How do you grip a helical surface where acidic side chains sit among exposed aromatic rings, with arginines on a loop next door? A binder has to accommodate both kinds of charge and some greasy carbon in one small area. That is the problem posed by this site on the protein DOUBLE-STRAND BREAK FORMATION isoform X1, from Macadamia integrifolia.

Target sequence: MCQVSGTVAERTSLFRSQVENRRLNEGTLQILESVLTSKDVKSLLEIRSCLSEFVRSELAYILQEIAEKTVEQKLSVLEFFVRTFALVGHVESCLMLRYEALILRQHKSTTHLWLHVSYEEWLAFAERSLNNGFYSIAVKIVVGVVDMQKLELNPSMTVDRAIQRTKTCAADPL

Starting binder, a nanobody (VHH): QVQLVESGGGLVQAEGSLRLSCLVSGDISNIPGMGWYRQAPGKQREFVARIMKNGKLRYADSVRGRFTISKDNSKKTLYLQMGSLQPEDTAVYYCRLLAKKVYWGQGTQVTVSS

Folding the sequences together gives this model.
Amino acid sequence: MCQVSGTVAERTSLFRSQVENRRLNEGTLQILESVLTSKDVKSLLEIRSCLSEFVRSELAYILQEIAEKTVEQKLSVLEFFVRTFALVGHVESCLMLRYEALILRQHKSTTHLWLHVSYEEWLAFAERSLNNGFYSIAVKIVVGVVDMQKLELNPSMTVDRAIQRTKTCAADPL
Amino acid sequence: QVQLVESGGGLVQAEGSLRLSCLVSGDISNIPGMGWYRQAPGKQREFVARIMKNGKLRYADSVRGRFTISKDNSKKTLYLQMGSLQPEDTAVYYCRLLAKKVYWGQGTQVTVSS
């Protein structure tokens, strides 16, 4: 595991323990922040690398564990790990998980209209991906946005249609 | 429905050893992950060890080097060999199985006296 000493080692072990116990909450993120702001700067690169490997390994198992959970629970877990990868500086994983969260939201938006991902959200994420050198993700997003425009669907019109469908379903004869 | 039955707990002196067993009611060769958790009185349940389908192992830092997890597919049994036991290892130990959903056993008491 990571070679660290003193208080940094104790807090690193505590962070790992919290994730292993599935306590994926703000307190756990605060422990991680305290590890990464410690005065032991000699080990920070090693700490970031070791924690990135740990988090990637745990994420694979956690995604299997939550397969039957609600979309809200899945998004909460994804958001925890997005923030974790951002803190440890693993930008590729951070962006890939943000992309997966957007895909999950869009997939579930047919039944959960509030999860809809707007054109503006997609394009903002594509720009962030380009700025970080992740062109493959950005290309996938641009192609998806262009396909939506070829269907001549306005995001506002799509939302208006979803609202009308909701009103129609609520008025269905019993 | 998958059932898990833990056994092998008991009273042991500090520095002693115990081997816990978890018998599973079905085939375990294709189960994505199996492991052990424990809960001491007044504390939250905590991770102890995990073995994955591909043989990868993970241990809590507090037990690394003292505990060994293994499984026997033919006996449908998960094991935890516990060595160098200390009073802080006193807890109810639970078998946990990750399949399409998470399954827990009823627990087995381990008590380590000083």

Nothing here is measured: structures and binding effects alike are computational predictions. Residues are numbered sequentially along each chain, without an antibody scheme. Each step edits the reference, meaning the best design so far.

Q: The first step pairs M52A in the binder's CDR2 loop with K100G in CDR3. Met52 rests against target Tyr61, while Lys100 only grazes target Glu68. In the model, do these edits tighten or loosen the complex?

A: They tighten the modelled complex, and both carry forward. Ala52 just brushes Tyr61, Gly100 has no lasting contact, and the backbone of binder Arg45 loses a hydrogen bond to target Arg23. These thinner contacts do not explain the gain.

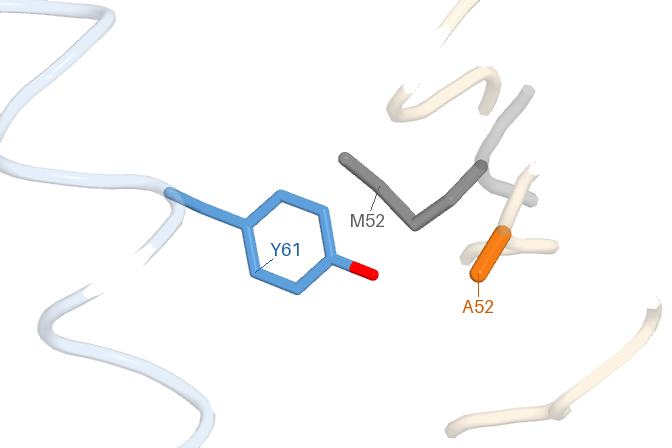
M52A beside target Tyr61, with the old side chain in gray, the new one in orange and the target in blue. Throughout, dashed lines are the polar contacts of just the one model drawn; some don't hold up in repeat predictions, and the text doesn't count them.

Q: Binder Arg50, in CDR2, forms a salt bridge with target Glu58, lies against Tyr61 and sits near the like-charged Arg22. Binder Arg96, also near Arg22, pairs with target Glu65 from CDR3. Is it correct that R50K with R96H outperforms the reference in predicted binding?

A: Incorrect; it underperforms badly, and the model cannot place it reliably. Lysine lacks arginine's flat guanidinium group and histidine is mostly neutral, so either edit could be responsible.

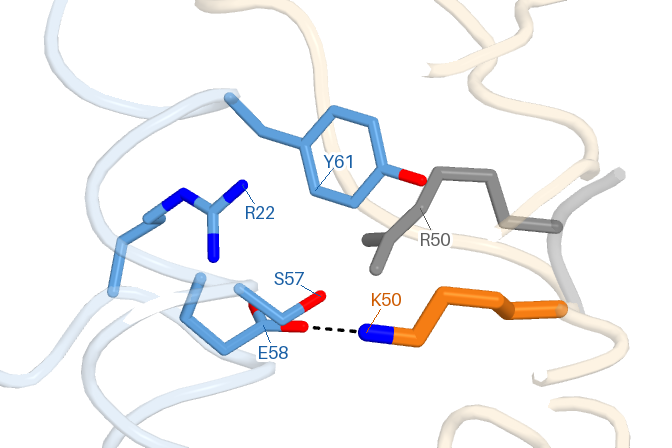
R50K with target Arg22, Ser57, Glu58 and Tyr61.

Q: R58L replaces a CDR2 arginine resting on target Phe54, and L98F enlarges a CDR3 leucine nestled against target Tyr61, Gln64 and Glu65. Claim: this variant is a better predicted binder. Agree or disagree?

A: Disagree; it is predicted to bind far worse. No dependable arrangement emerges. Losing a charge near an acidic patch and crowding a snug contact are both plausible causes.

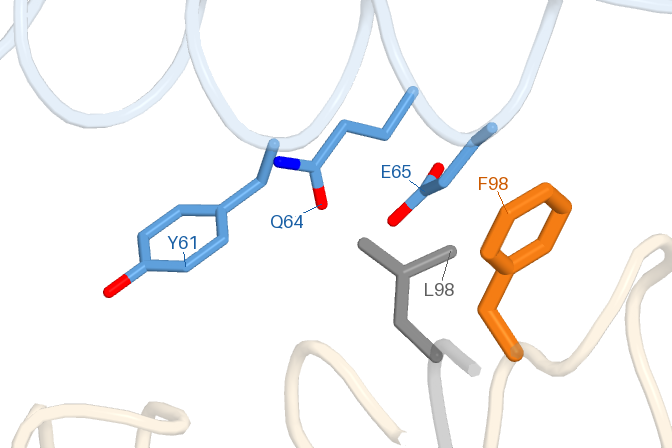
L98F with target Tyr61, Gln64 and Glu65.

Q: In CDR1, Ile31 makes no regular target contact and Pro32 skims target Tyr61 and Gln64. Do I31V and P32V tighten or loosen the modelled complex?

A: They tighten it, giving a new reference. Val32 settles against Tyr61 and Gln64, while Val31 stays uninvolved. Binder Arg96 is no longer near target Arg22, and binder Val102 loses its packing against target Glu65. Closer CDR1 packing and less repulsion may both help.

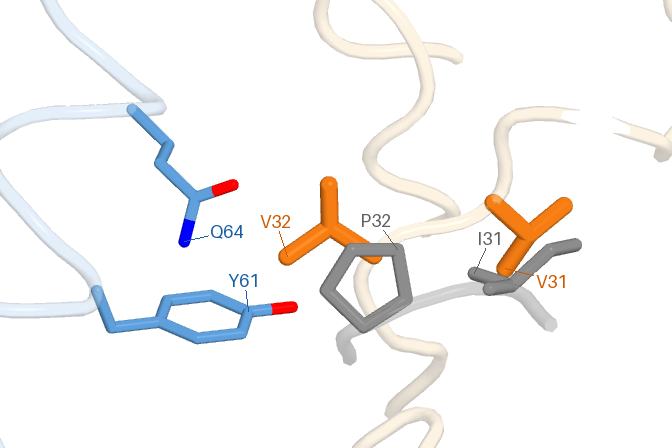
P32V and I31V with target Tyr61 and Gln64.

Q: R50K and R96K put lysines in place of the arginines paired with target Glu58 and Glu65. Is it correct that this variant outperforms the reference in predicted binding?

A: Incorrect; it falls far short. Both salt bridges survive, binder Tyr37 gains a hydrogen bond to the backbone of target Glu20, and binder Val102 meets Glu65 again. However, Lys50 loses the packing against target Tyr61, and both lysines lie near target Arg22. Charge alone seems insufficient.

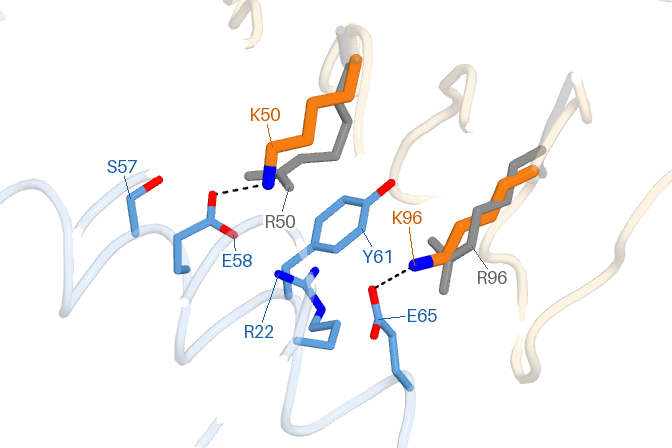
R50K and R96K with target Arg22, Ser57, Glu58, Tyr61 and Glu65.

Q: In CDR2, Lys56 hydrogen-bonds to target Ser57, and binder Leu57 has no consistent target partner. Claim: K56S with L57I makes a better predicted binder. Agree or disagree?

A: Disagree; it is about equal, so the reference stays. Neither new residue holds a target contact, which suggests the hydrogen bond is dispensable.

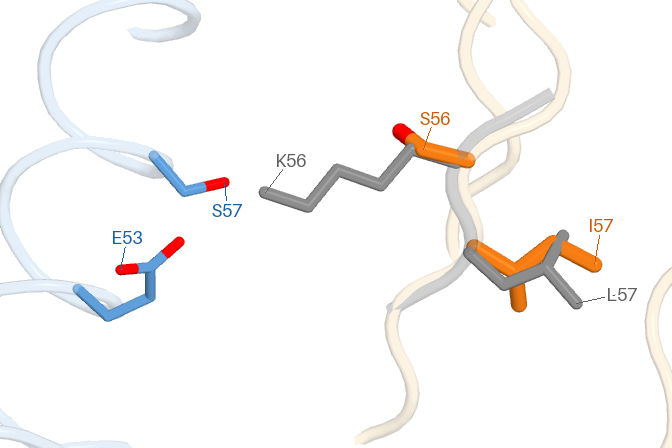
K56S and L57I with target Glu53 and Ser57.

Q: Binder Arg50 and Arg58 both pair with target Glu58, while leaning on target Tyr61 and Phe54 respectively. Do R50H and R58S tighten or loosen the modelled complex?

A: They loosen it greatly, leaving the binder's position uncertain. Glu58 presumably loses both positive partners at once.

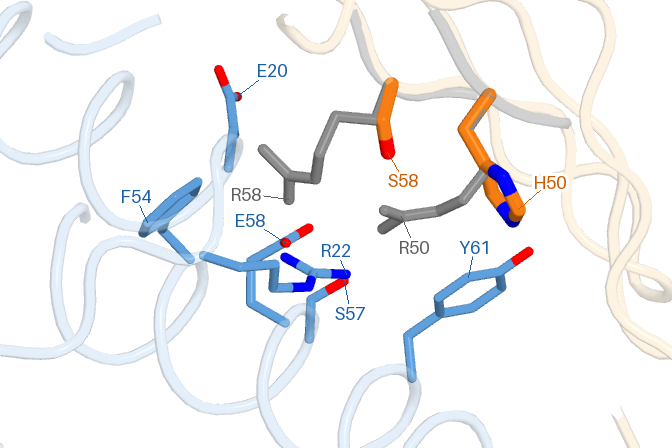
An overlay of R58S and R50H with target residues including Phe54, Glu58 and Tyr61.

Q: R50V shortens the side chain reaching target Glu58 and Tyr61, and G100Y adds a ring where glycine brushes target Glu68. Is it correct that the pair outperforms the reference in predicted binding?

A: Incorrect; it does far worse, with no trustworthy docking. Valine cannot form the salt bridge, though the bulky tyrosine may contribute too.

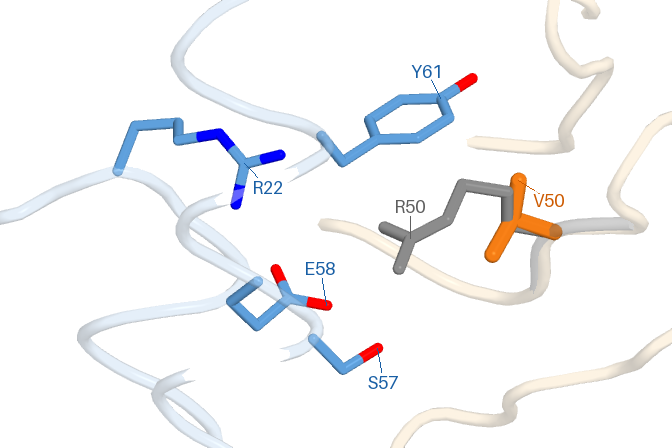
An overlay of R50V with target Arg22, Ser57, Glu58 and Tyr61.

Q: G33L replaces a CDR1 glycine lightly touching target Tyr61, and R50Y replaces the arginine contacting that ring and Glu58. Claim: this variant is a better predicted binder. Agree or disagree?

A: Disagree; predicted binding is far worse. The binder docks differently, with Leu33 against target Tyr61 and Gln64, and Tyr50 against target Tyr61 and Glu65, hydrogen-bonding to the latter. These contacts apparently cannot replace the original arrangement.

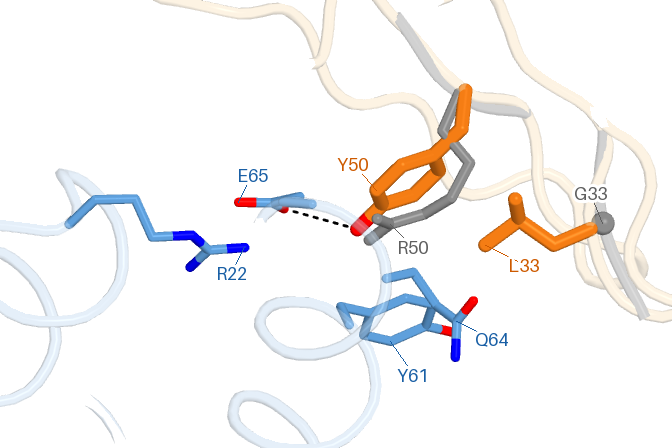
An overlay of R50Y and G33L with target Arg22, Tyr61, Gln64 and Glu65.

Q: Neither Ser29 in CDR1 nor Val102 in CDR3 keeps a target contact. Do S29T and V102I tighten or loosen the modelled complex?

A: They tighten it, and both join the reference. Thr29 remains unengaged, and Ile102 just reaches target Glu65. So faint a contact does not clearly explain the improvement.

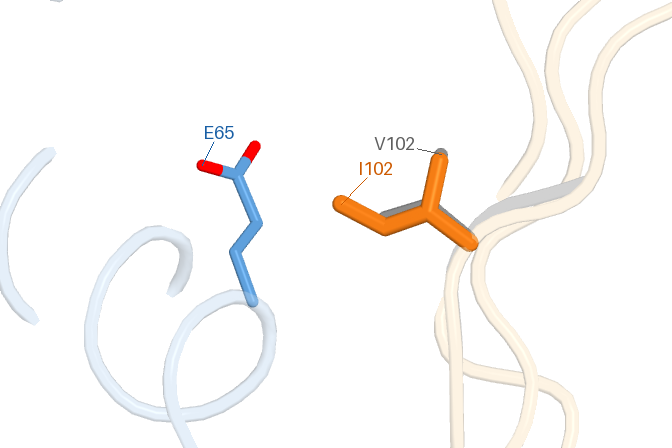
V102I with target Glu65.

Q: Tyr59 in CDR2 grazes target Glu20, and binder Arg96 lies along target Glu65 in a salt bridge. Is it correct that Y59F with R96S outperforms the reference in predicted binding?

A: Incorrect; it underperforms. Phe59 still grazes Glu20, but Ser96 holds no contact, and binder Lys56 loses its hydrogen bond to target Ser57. The missing salt bridge is the likeliest cost.

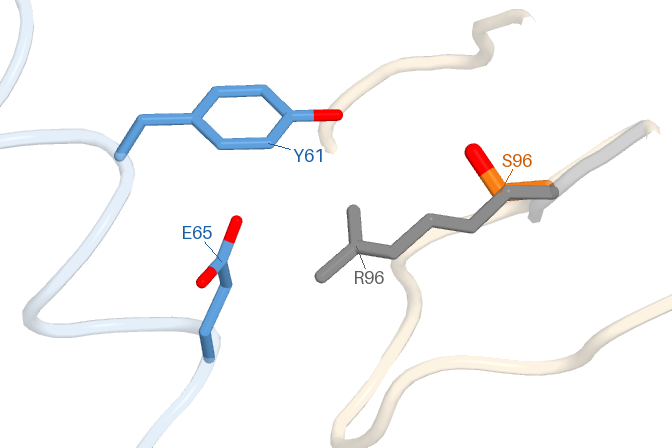
R96S with target Tyr61 and Glu65.

Q: Binder Ala52 and Gly100 make glancing contact with target Tyr61 and Glu68 respectively. Claim: A52I with G100L makes a better predicted binder. Agree or disagree?

A: Disagree; it is predicted to bind far worse and cannot be placed with confidence. Methionine and lysine fit here in the starting design, so branching may matter more than size.

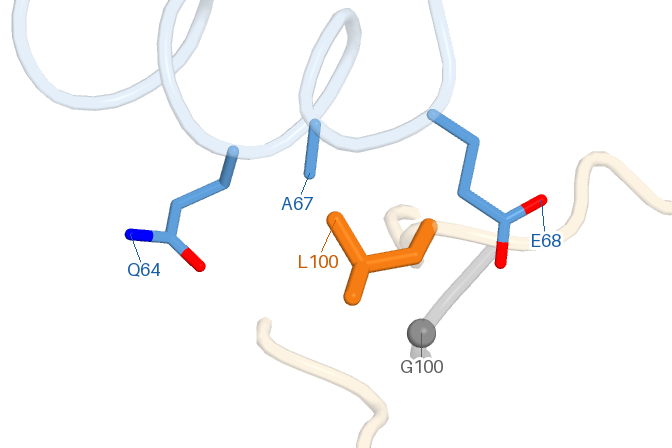
An overlay of G100L with target Gln64, Ala67 and Glu68.

Q: A52L enlarges the alanine skimming target Tyr61, and R58H replaces the arginine engaging target Phe54, Ser57 and Glu58. Do they tighten or loosen the modelled complex?

A: They loosen it sharply, and no reliable placement results. Histidine probably lacks the reach and charge for arginine's contacts, and leucine may also fit poorly.

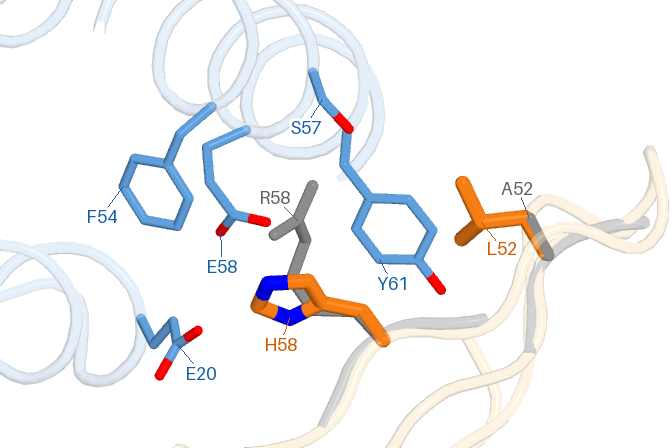
An overlay of R58H and A52L with target residues including Phe54, Ser57, Glu58 and Tyr61.

Q: R50H and R96Y substitute rings for the arginines paired with target Glu58 and Glu65. Is it correct that this variant outperforms the reference in predicted binding?

A: Incorrect; it trails by a wide margin. The binder sits differently, with His50 against target Val143 and Tyr96 against target Val142. The two salt bridges probably help hold it at the original site.

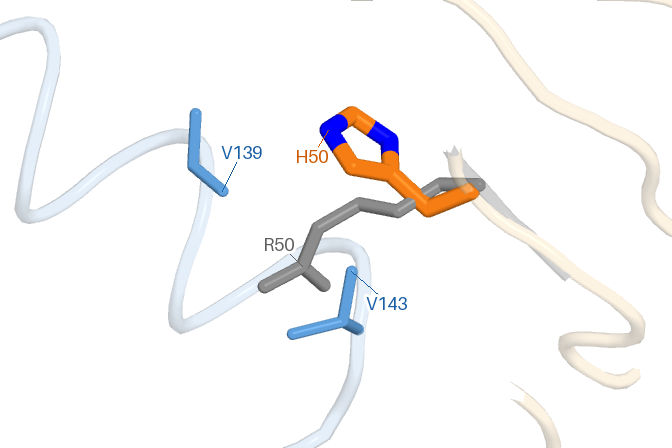
An overlay of R50H with target Val139 and Val143.

Q: Binder Gly33 brushes target Tyr61, and binder Ile102 brushes target Glu65. Claim: G33L with I102V makes a better predicted binder. Agree or disagree?

A: Disagree; predicted binding is far worse. The binder shifts, and neither new residue keeps a contact. Its Arg50 leaves Tyr61, while its Lys56 and Arg58 lose their hydrogen bonds to target Ser57. Earlier references tolerate Val102, so the bulk of Leu33 is the likelier cause.

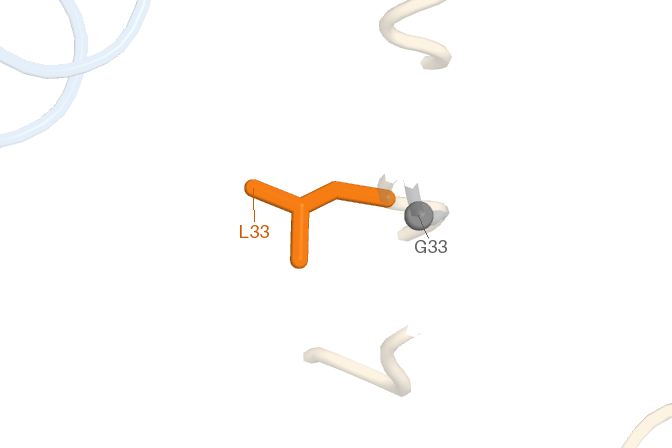
An overlay of G33L, with no target residue close enough to draw.

The best design overall carries S29T, I31V, P32V, M52A, K100G and V102I. It is predicted to bind far better than the start, through a confidently modelled interface.

Final sequence: QVQLVESGGGLVQAEGSLRLSCLVSGDITNVVGMGWYRQAPGKQREFVARIAKNGKLRYADSVRGRFTISKDNSKKTLYLQMGSLQPEDTAVYYCRLLAGKIYWGQGTQVTVSS

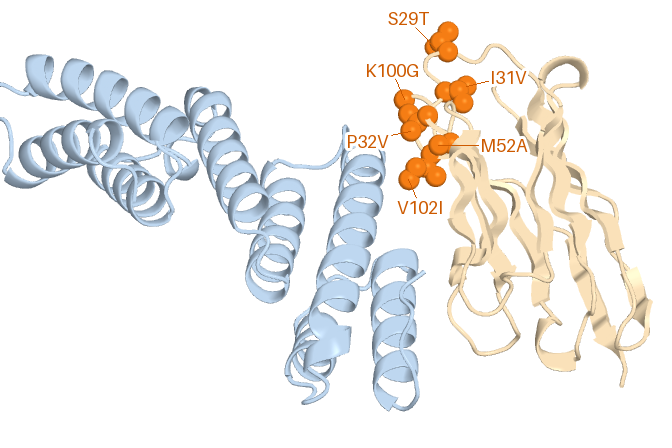
The final complex, with the target in pale blue, the binder in pale orange and side chains that differ from the start as orange spheres.

So what does this target want? The predictions favor arginines at binder positions 50, 58 and 96. The first two pair with target Glu58 while lying against Tyr61 and Phe54, and the third pairs with target Glu65. Modest hydrophobic side chains, binder Val32 and Leu98, cover target Tyr61 and Gln64. The framework adds contacts that no edit tests: Gln44 with target Arg23, Phe47 with target Glu20 and Asn21, and Asp61 with target Ser13 and Arg16.

The predictions also favor small residues at binder positions 33, 52 and 100, while position 56 looks more forgiving. They argue against bulky branched or aromatic side chains at those small positions, and against replacing the three arginines, even where lysine preserves a salt bridge. Because every step changes two residues, each single-position preference remains an inference.